# A nanobody against the 4-fold beta flower protein

Our target was the 4-fold beta flower protein: MLALYQKNGAVYAWLDETSGRILDLRGKNLAFVDGDSVYGWNGRHIGWWQDGHIRDQNGAVAMFTDAASNLGVVAPVKAVRPVQPIKSIAPIRPVKSVKPIRPVRQLSWAAKMPF

The starting nanobody, numbered sequentially along its chain, was: QVQLVESGGGLVQAGGSLRLSCAASGLTSSNYGFGWFRQAPGKEREFVAAINFLGLPKYADSVKGRFTISRDNSKNTQYLQMNSLKPEDTAVYYCAANKYTISTSASEVEYWGQGTQVTVSS

Structure prediction before any mutation:
């Protein structure tokens, strides 16, 4: 799985490239990626996937991968990765909410994690 | 119905370049991984390159540094730029698609194109 690093350089979550799921450090389902968008398992649109990173609904950087580009912020030193968890069973994907208009990209870190 | 259509194959001299294209229809390309496999006469179909739904590439060792895979989701198209071609690159090249990520195993591929011939003369 691909590590999602937060502002302080610690791994916040894991992105499962085989299912499009985002999992917490214990392997529990947090969100999923669908196209350029991130949804919660309640079907709500909660963020944007672009250029190897995730932005919140304000267009600020929430978390990034090793493949990230175009962050517009200074990336931290990455902490040592934790052991990857055993993945929980994938839920059935919900009906997704209407996708909002993509915000203007911000040159800042998100004030809070979108999930 | 899903269709994958390759183009850009042909005859080229060793050391030359070709760019393959694969146009997809009948799928939401942003949720799919795309890739290329190739098959020389008398050989099994082998993995060449893939790019997953997140835009992350993977390459066979034999093509690393020479081939570059890319995608344009707005055109439902993926590309394979092949540089420094060698006679051993001669094969039929097949476009492949899977939900999310392409396996290096041909048996796990969901959708195939018809193939395009690449011939590299010495």
């Amino acid at each position: 799985m691909l590590a999602l690093y937060q502002k302080n350089g610690a791994v916040y979550a894991w992105l499962d490239e085989t299912s499009g799921r985002i999992l917490d450090l214990r392997g529990k389902n947090l969100a999923f990626v669908d196209g350029d968008s991130v949804y919660g398992w309640n079907g709500r649109h909660i963020g944007w996937w672009q250029d190897g990173h995730i932005r919140d609904q304000n267009g600020a950087v929430a978390m990034f991968t090793d493949a990230a580009s175009n962050l517009g912020v200074v990336a931290p030193v990455k902490a040592v990765r934790p052991v990857q968890p055993i993945k929980s069973i994938a839920p059935i994907r919900p009906v997704k909410s209407v996708k909002p208009i993509r915000p203007v990209r911000q040159l800042s870190w998100a004030a809070k994690m979108p999930f | 119905q899903v269709q994958l259509v390759e183009s850009g194959g042909g005859l080229v001299q060793a050391g030359g370049s070709l760019r393959l294209s694969c146009a997809a229809s009948g799928l939401t390309s942003s949720n799919y991984g795309f890739g290329w496999f190739r098959q020389a006469p008398g050989k099994e179909r082998e993995f060449v390159a893939a790019i997953n739904f997140l835009g992350l590439p993977k390459y066979a060792d034999s093509v690393k540094g020479r081939f570059t895979i890319s995608r344009d989701n707005s055109k439902n198209t993926q590309y394979l730029q092949m540089n420094s071609l060698k006679p051993e690159d001669t094969a039929v090249y097949y476009c492949a698609a899977n939900k999310y990520t392409i396996s290096t195993s041909a048996s796990e591929v969901e959708y195939w194109g018809q193939g395009t011939q690449v011939t590299v003369s010495s």

Every structure and change in binding here was computed by a model, and none was measured.

## CDR2 and its neighbouring loops

The first variant was L56W, in the binder's CDR2, where leucine had only grazed target Leu2, Glu17 and Ala67. The substitution was predicted to weaken binding. The nanobody could no longer be placed reliably, perhaps because this edge of the site had no room for tryptophan.

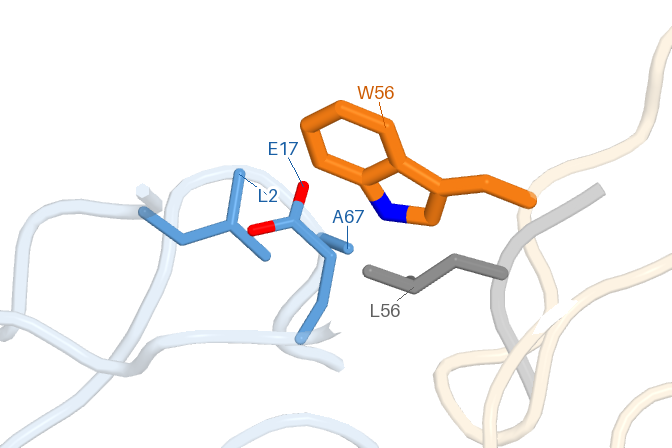
L56W is shown with the old side chain in gray, the new one in orange, and target Leu2, Glu17 and Ala67 in blue. These views use one predicted model apiece and draw its polar contacts as dashes; only those that persist from model to model count as bonds in the text.

F53Y added a hydroxyl to a ring that had rested against target Glu17, Gly20 and Val33. Predicted binding was weaker. Tyrosine hydrogen-bonded to the backbone of target Glu17, but binder Thr101 lost its own bond there, and binder Tyr100 stopped packing against target Thr18 and Ser19. Accommodating the hydroxyl apparently came at CDR3's expense.

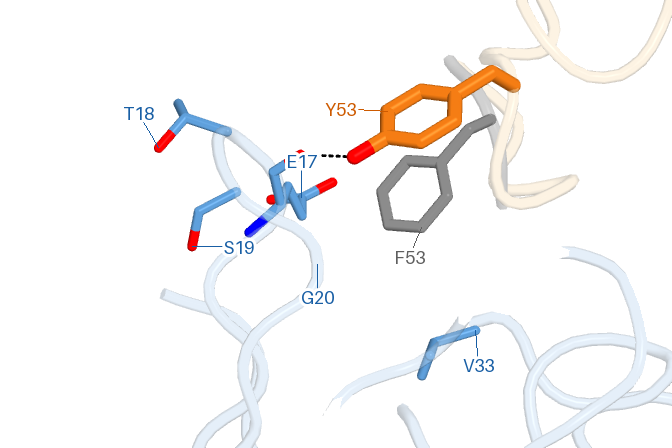
F53Y is shown with target Glu17, Thr18, Ser19, Gly20 and Val33.

Over in CDR1, T28I replaced a threonine with no lasting target contact. The score was essentially unchanged, and the parent sequence was kept. Isoleucine found no partner either, so its extra hydrophobic surface presumably went unused.

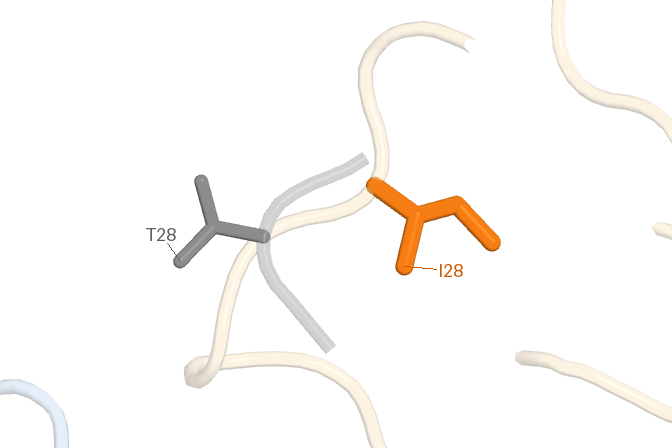
T28I appears with no target residue close enough to draw.

Y100E, in CDR3, removed a tyrosine that had lain across target Thr18, Ser19, Gly20 and Arg93 and hydrogen-bonded to that arginine. The modelled interface deteriorated, leaving no dependable binding geometry. You might have expected a salt bridge, but a negative charge seemingly could not replace the ring's broad surface.

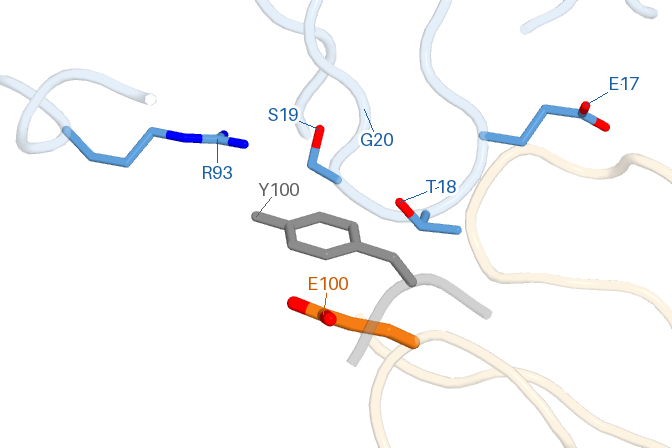
Y100E appears beside target Glu17, Thr18, Ser19, Gly20 and Arg93.

With F53N, a small amide replaced the ring against target Glu17, Gly20 and Val33. This was a predicted loss. The complex became uncertain, probably because asparagine could not supply the same flat, nonpolar face.

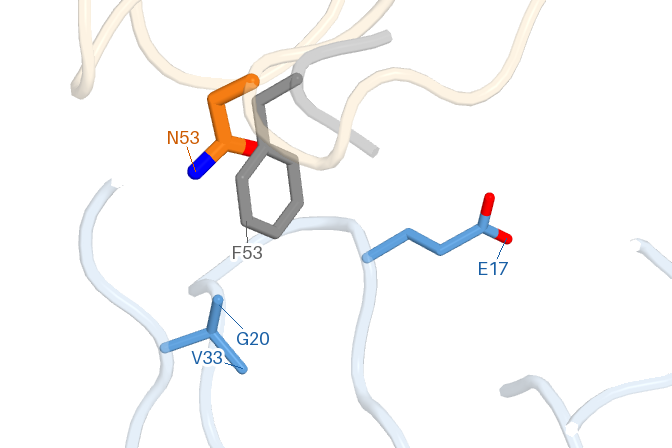
Target Glu17, Gly20 and Val33 are drawn around F53N.

Next door, N52H replaced an asparagine that had hydrogen-bonded to target Glu17. Predicted binding was far weaker, and no trustworthy arrangement emerged. Histidine can also donate a hydrogen bond, so its larger size or different geometry was the likely problem.

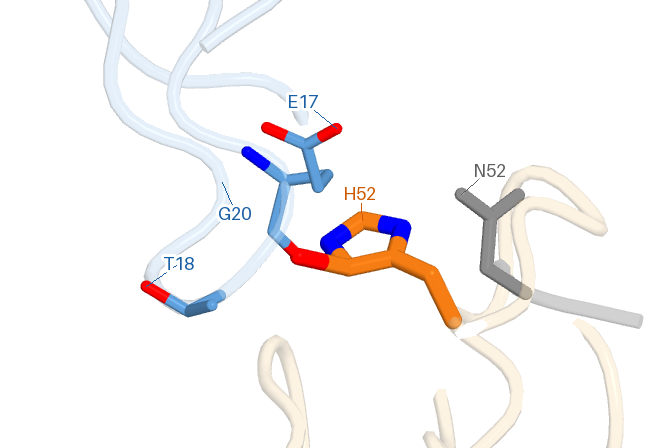
N52H is shown with target Glu17, Thr18 and Gly20.

## The CDR2 rim and CDR3

L56V shortened the leucine that skimmed target Leu2, Glu17 and Ala67. The variant was inferior by the score. Valine still brushed target Leu2 and Glu17 but fell short of Ala67, suggesting that reach mattered even for light contacts.

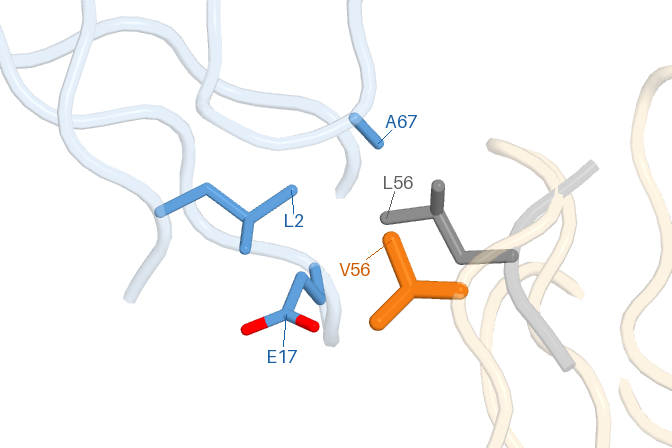
L56V appears beside target Leu2, Glu17 and Ala67.

E110D trimmed a CDR3 glutamate that had no persistent partner on the target. Predicted binding stayed about level, and the substitution was not kept. Aspartate also made no stable contact and preserved the charge, which probably explained the indifference.

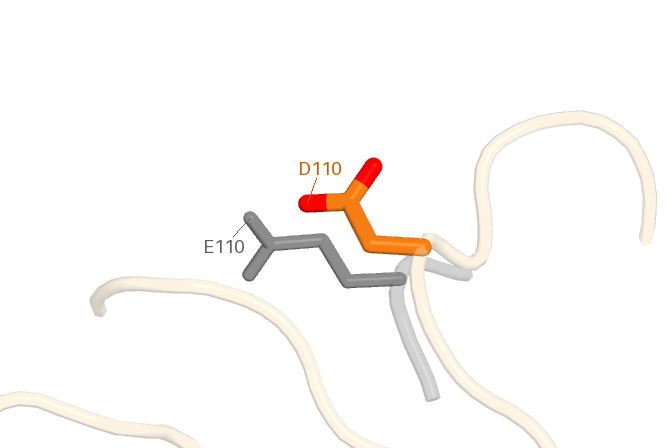
E110D is shown with no target residue in drawing range.

Then came L56A, again at the leucine loosely touching target Leu2, Glu17 and Ala67. The predicted loss was large, and the nanobody had no well-defined placement. Losing hydrophobic surface may have contributed, although such faint contacts did not explain the size of the effect.

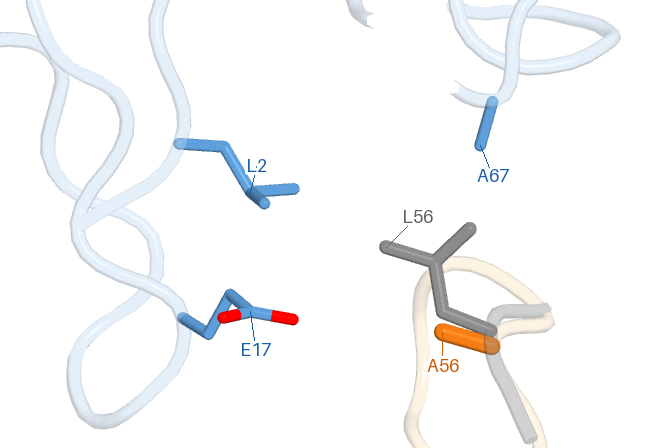
Target Leu2, Glu17 and Ala67 are drawn around L56A.

What about a positive charge there? L56K put lysine where leucine had bordered target Leu2, Ala67 and the acidic Glu17. It was predicted to weaken binding. Lysine merely grazed that glutamate, forming no salt bridge and missing the nonpolar neighbours. The position seemed to prefer a hydrophobic side chain of leucine's size.

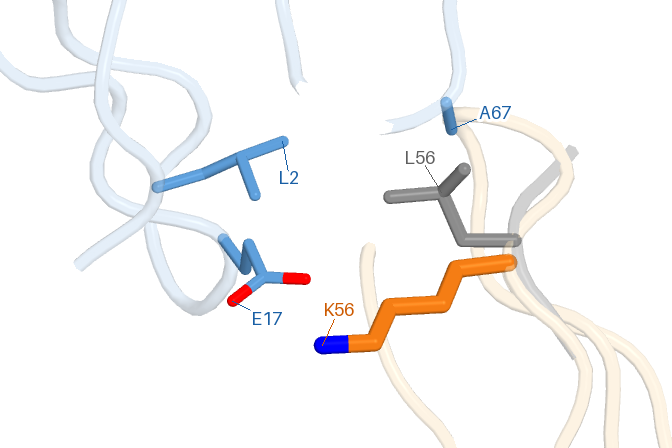
L56K is shown with target Leu2, Glu17 and Ala67.

Y100F took the hydroxyl off the tyrosine that covered target Thr18 through Gly20 and both touched and hydrogen-bonded to target Arg93. The score hardly moved, so the parent sequence stayed. Phenylalanine kept the packing without the hydrogen bond. Set beside the glutamate variant, this suggested that the ring did most of the work.

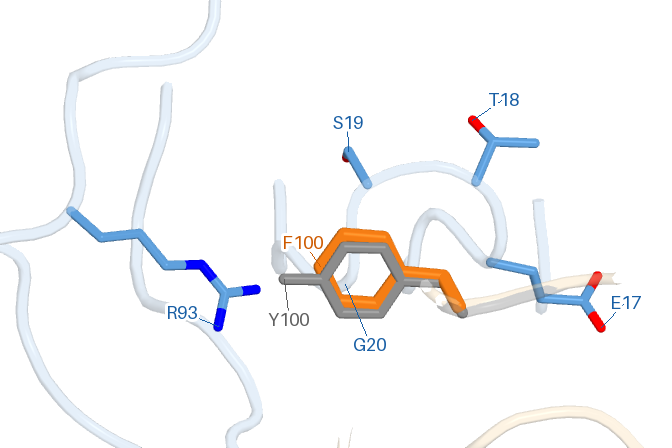
Y100F appears beside target Glu17, Thr18, Ser19, Gly20 and Arg93.

T101S removed a methyl group from the threonine hydrogen-bonded to the backbone of target Glu17. Predicted binding was much the same, and threonine was retained. Serine made only glancing contact with target Glu17 and Thr18, so that bond appeared dispensable.

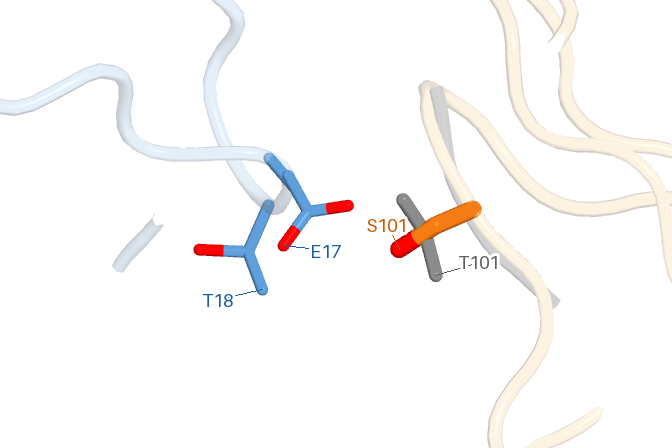
T101S is shown with target Glu17 and Thr18.

## The centre of CDR2

F53L put an aliphatic side chain in place of the ring lying on target Glu17, Gly20 and Val33. The modelled interface deteriorated sharply, with no reliable docking. Hydrophobicity alone was apparently insufficient. With tyrosine and asparagine also inferior, the site seemed to favor a plain aromatic ring.

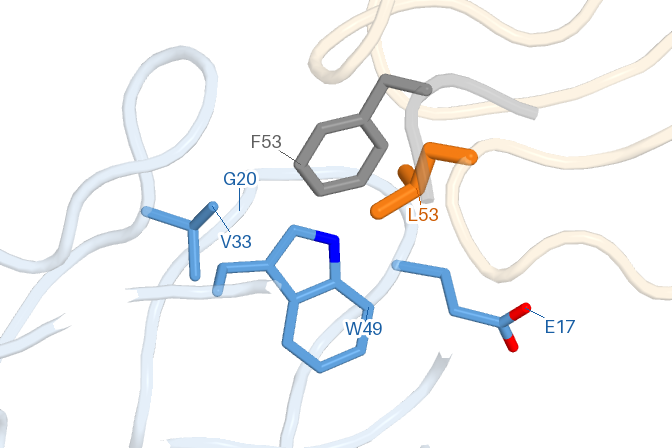
F53L appears beside target Glu17, Gly20, Val33 and Trp49.

In N52Y, tyrosine replaced the asparagine bonded to target Glu17. This variant was far inferior by the score. Its binding geometry was unresolved, and, as with histidine, a ring may have been too bulky for the space.

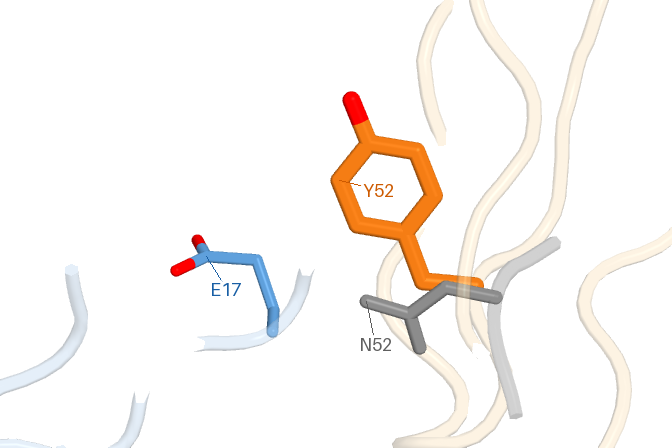
N52Y is shown with target Glu17.

N52I exchanged that same hydrogen-bonding partner of target Glu17 for a nonpolar residue. Predicted binding was weaker, though less drastically than with the rings. Isoleucine only brushed the glamutate, while binder Thr101 traded its backbone bond for packing against target Thr18. Position 52 probably needed both compactness and a hydrogen-bond donor.

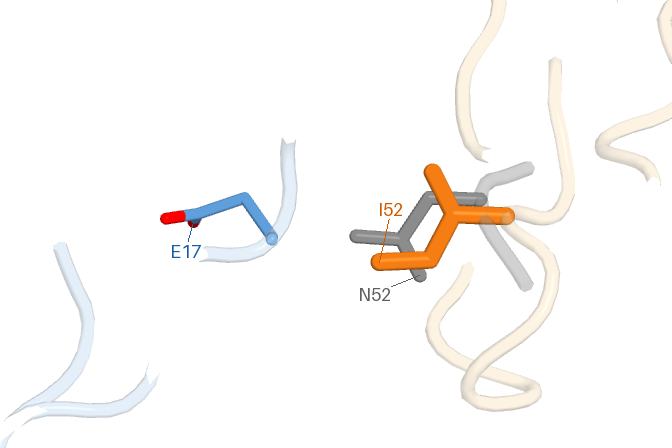
Target Glu17 is drawn beside N52I.

L54H changed a leucine that had nestled against Leu15 and Trp49 on the target's strands. It was predicted to weaken binding greatly. No convincing complex formed, plausibly because polar histidine suited this hydrophobic patch poorly.

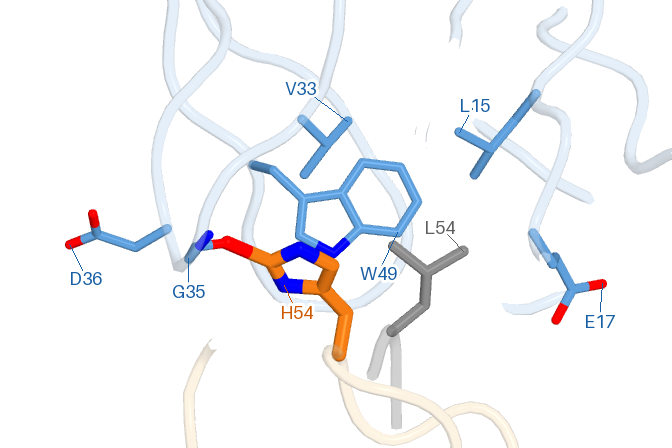
L54H appears with target Leu15, Glu17, Val33, Gly35, Asp36 and Trp49.

L54P changed the same leucine, against target Leu15 and Trp49, to proline. The predicted gain was large, and this variant became the parent sequence. Proline kept those partners and added target Leu2. CDR1 engaged too: binder Thr28 settled against target Gly35, while binder Ser30 hydrogen-bonded to that glycine's backbone and, through its own backbone, to target Trp49. Compact, nonpolar and rigid, proline may have shaped CDR2 so that both loops could sit closer.

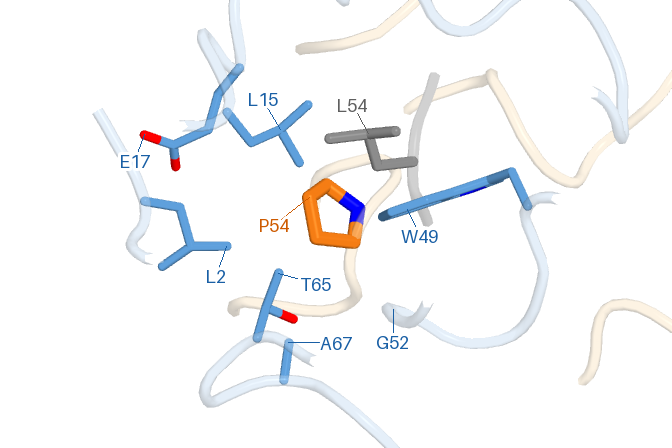
L54P appears with target Leu2, Leu15, Glu17, Trp49, Gly52, Thr65 and Ala67.

## CDR1 and the target's Gly35 loop

N31G removed the side chain of an asparagine that, in the new parent sequence, leaned on target Gly35. Predicted binding was stronger, and the substitution was carried forward alongside L54P. Binder Gly31 formed a backbone-to-backbone hydrogen bond with target Gly35, and binder Thr28 reached target Asp36. Glycine probably let the main chains approach more closely. That seemingly outweighed some costs: binder Pro54 lost contact with target Leu15, binder Thr101 lost its bond to target Glu17, and binder Lys99 came near the similarly charged target Arg93.

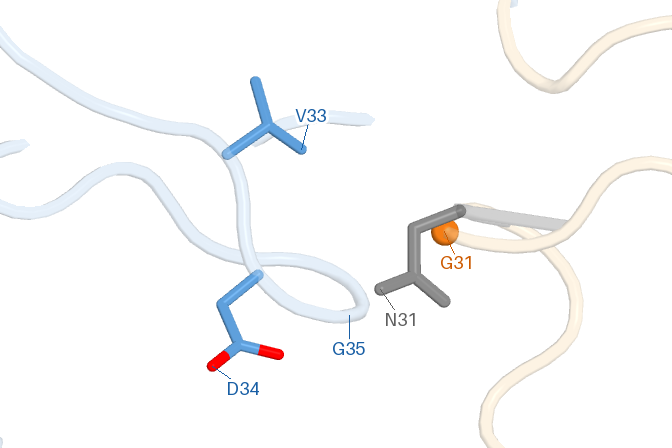
N31G is shown with target Val33, Asp34 and Gly35.

G31T put a side chain on the glycine whose backbone had bonded to target Gly35. The modelled interface deteriorated, so glycine stayed. Threonine pressed against target Val33, Asp34 and Gly35 and hydrogen-bonded to the Gly35 backbone, and binder Thr101 regained its bond. However, the hydrogen bonds from binder Asn52 to target Glu17 and from binder Asn73 to target Asp51 disappeared, as did binder Thr28's contact with target Asp36. The added bulk may have shifted the nanobody, buying local contacts at a greater cost elsewhere.

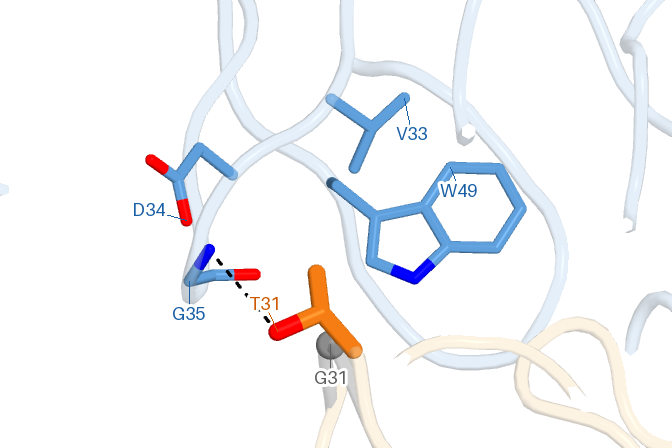
G31T appears beside target Val33, Asp34, Gly35 and Trp49.

## The interface as a whole

The best design was L54P/N31G, far superior to the start by the score and with a confidently predicted interface: QVQLVESGGGLVQAGGSLRLSCAASGLTSSGYGFGWFRQAPGKEREFVAAINFPGLPKYADSVKGRFTISRDNSKNTQYLQMNSLKPEDTAVYYCAANKYTISTSASEVEYWGQGTQVTVSS

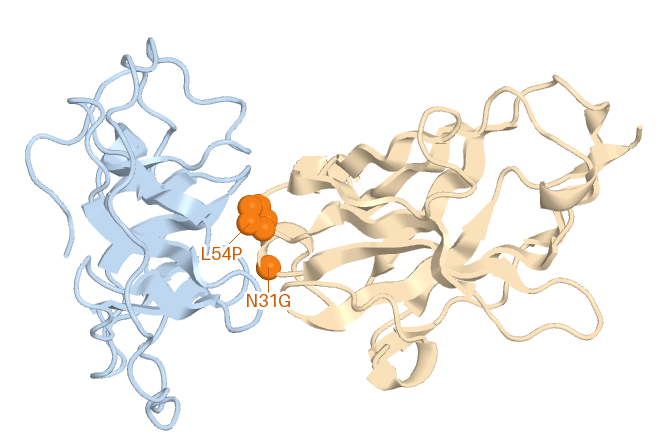
The final complex is shown with the target in pale blue, the binder in pale orange and the substituted positions as orange spheres.

So what did this target want? In the binder's CDR2, the predictions favored a compact hydrogen-bond donor, Asn52, facing target Glu17, and a plain aromatic ring, Phe53, against target Leu15, Glu17, Val33 and Trp49. They also favored rigid, nonpolar Pro54 on target Leu2 and Trp49, and medium-sized, hydrophobic Leu56 on target Leu2 and Ala67.

In the flanking loops, they favored glycine at binder position 31, meeting target Gly35 backbone to backbone beside binder Thr28 and Ser30, and either tyrosine or phenylalanine at position 100, over target Thr18 through Gly20. The final model also showed a salt bridge from binder Lys99 to target Asp34 and a hydrogen bond from framework Asn73 to target Asp51, though neither position was varied.

The predictions argued against rings or isoleucine at binder position 52, replacing Phe53 or Leu56, histidine at 54, added bulk at 31, and trading a packing side chain for a charge simply because an opposite charge lay nearby.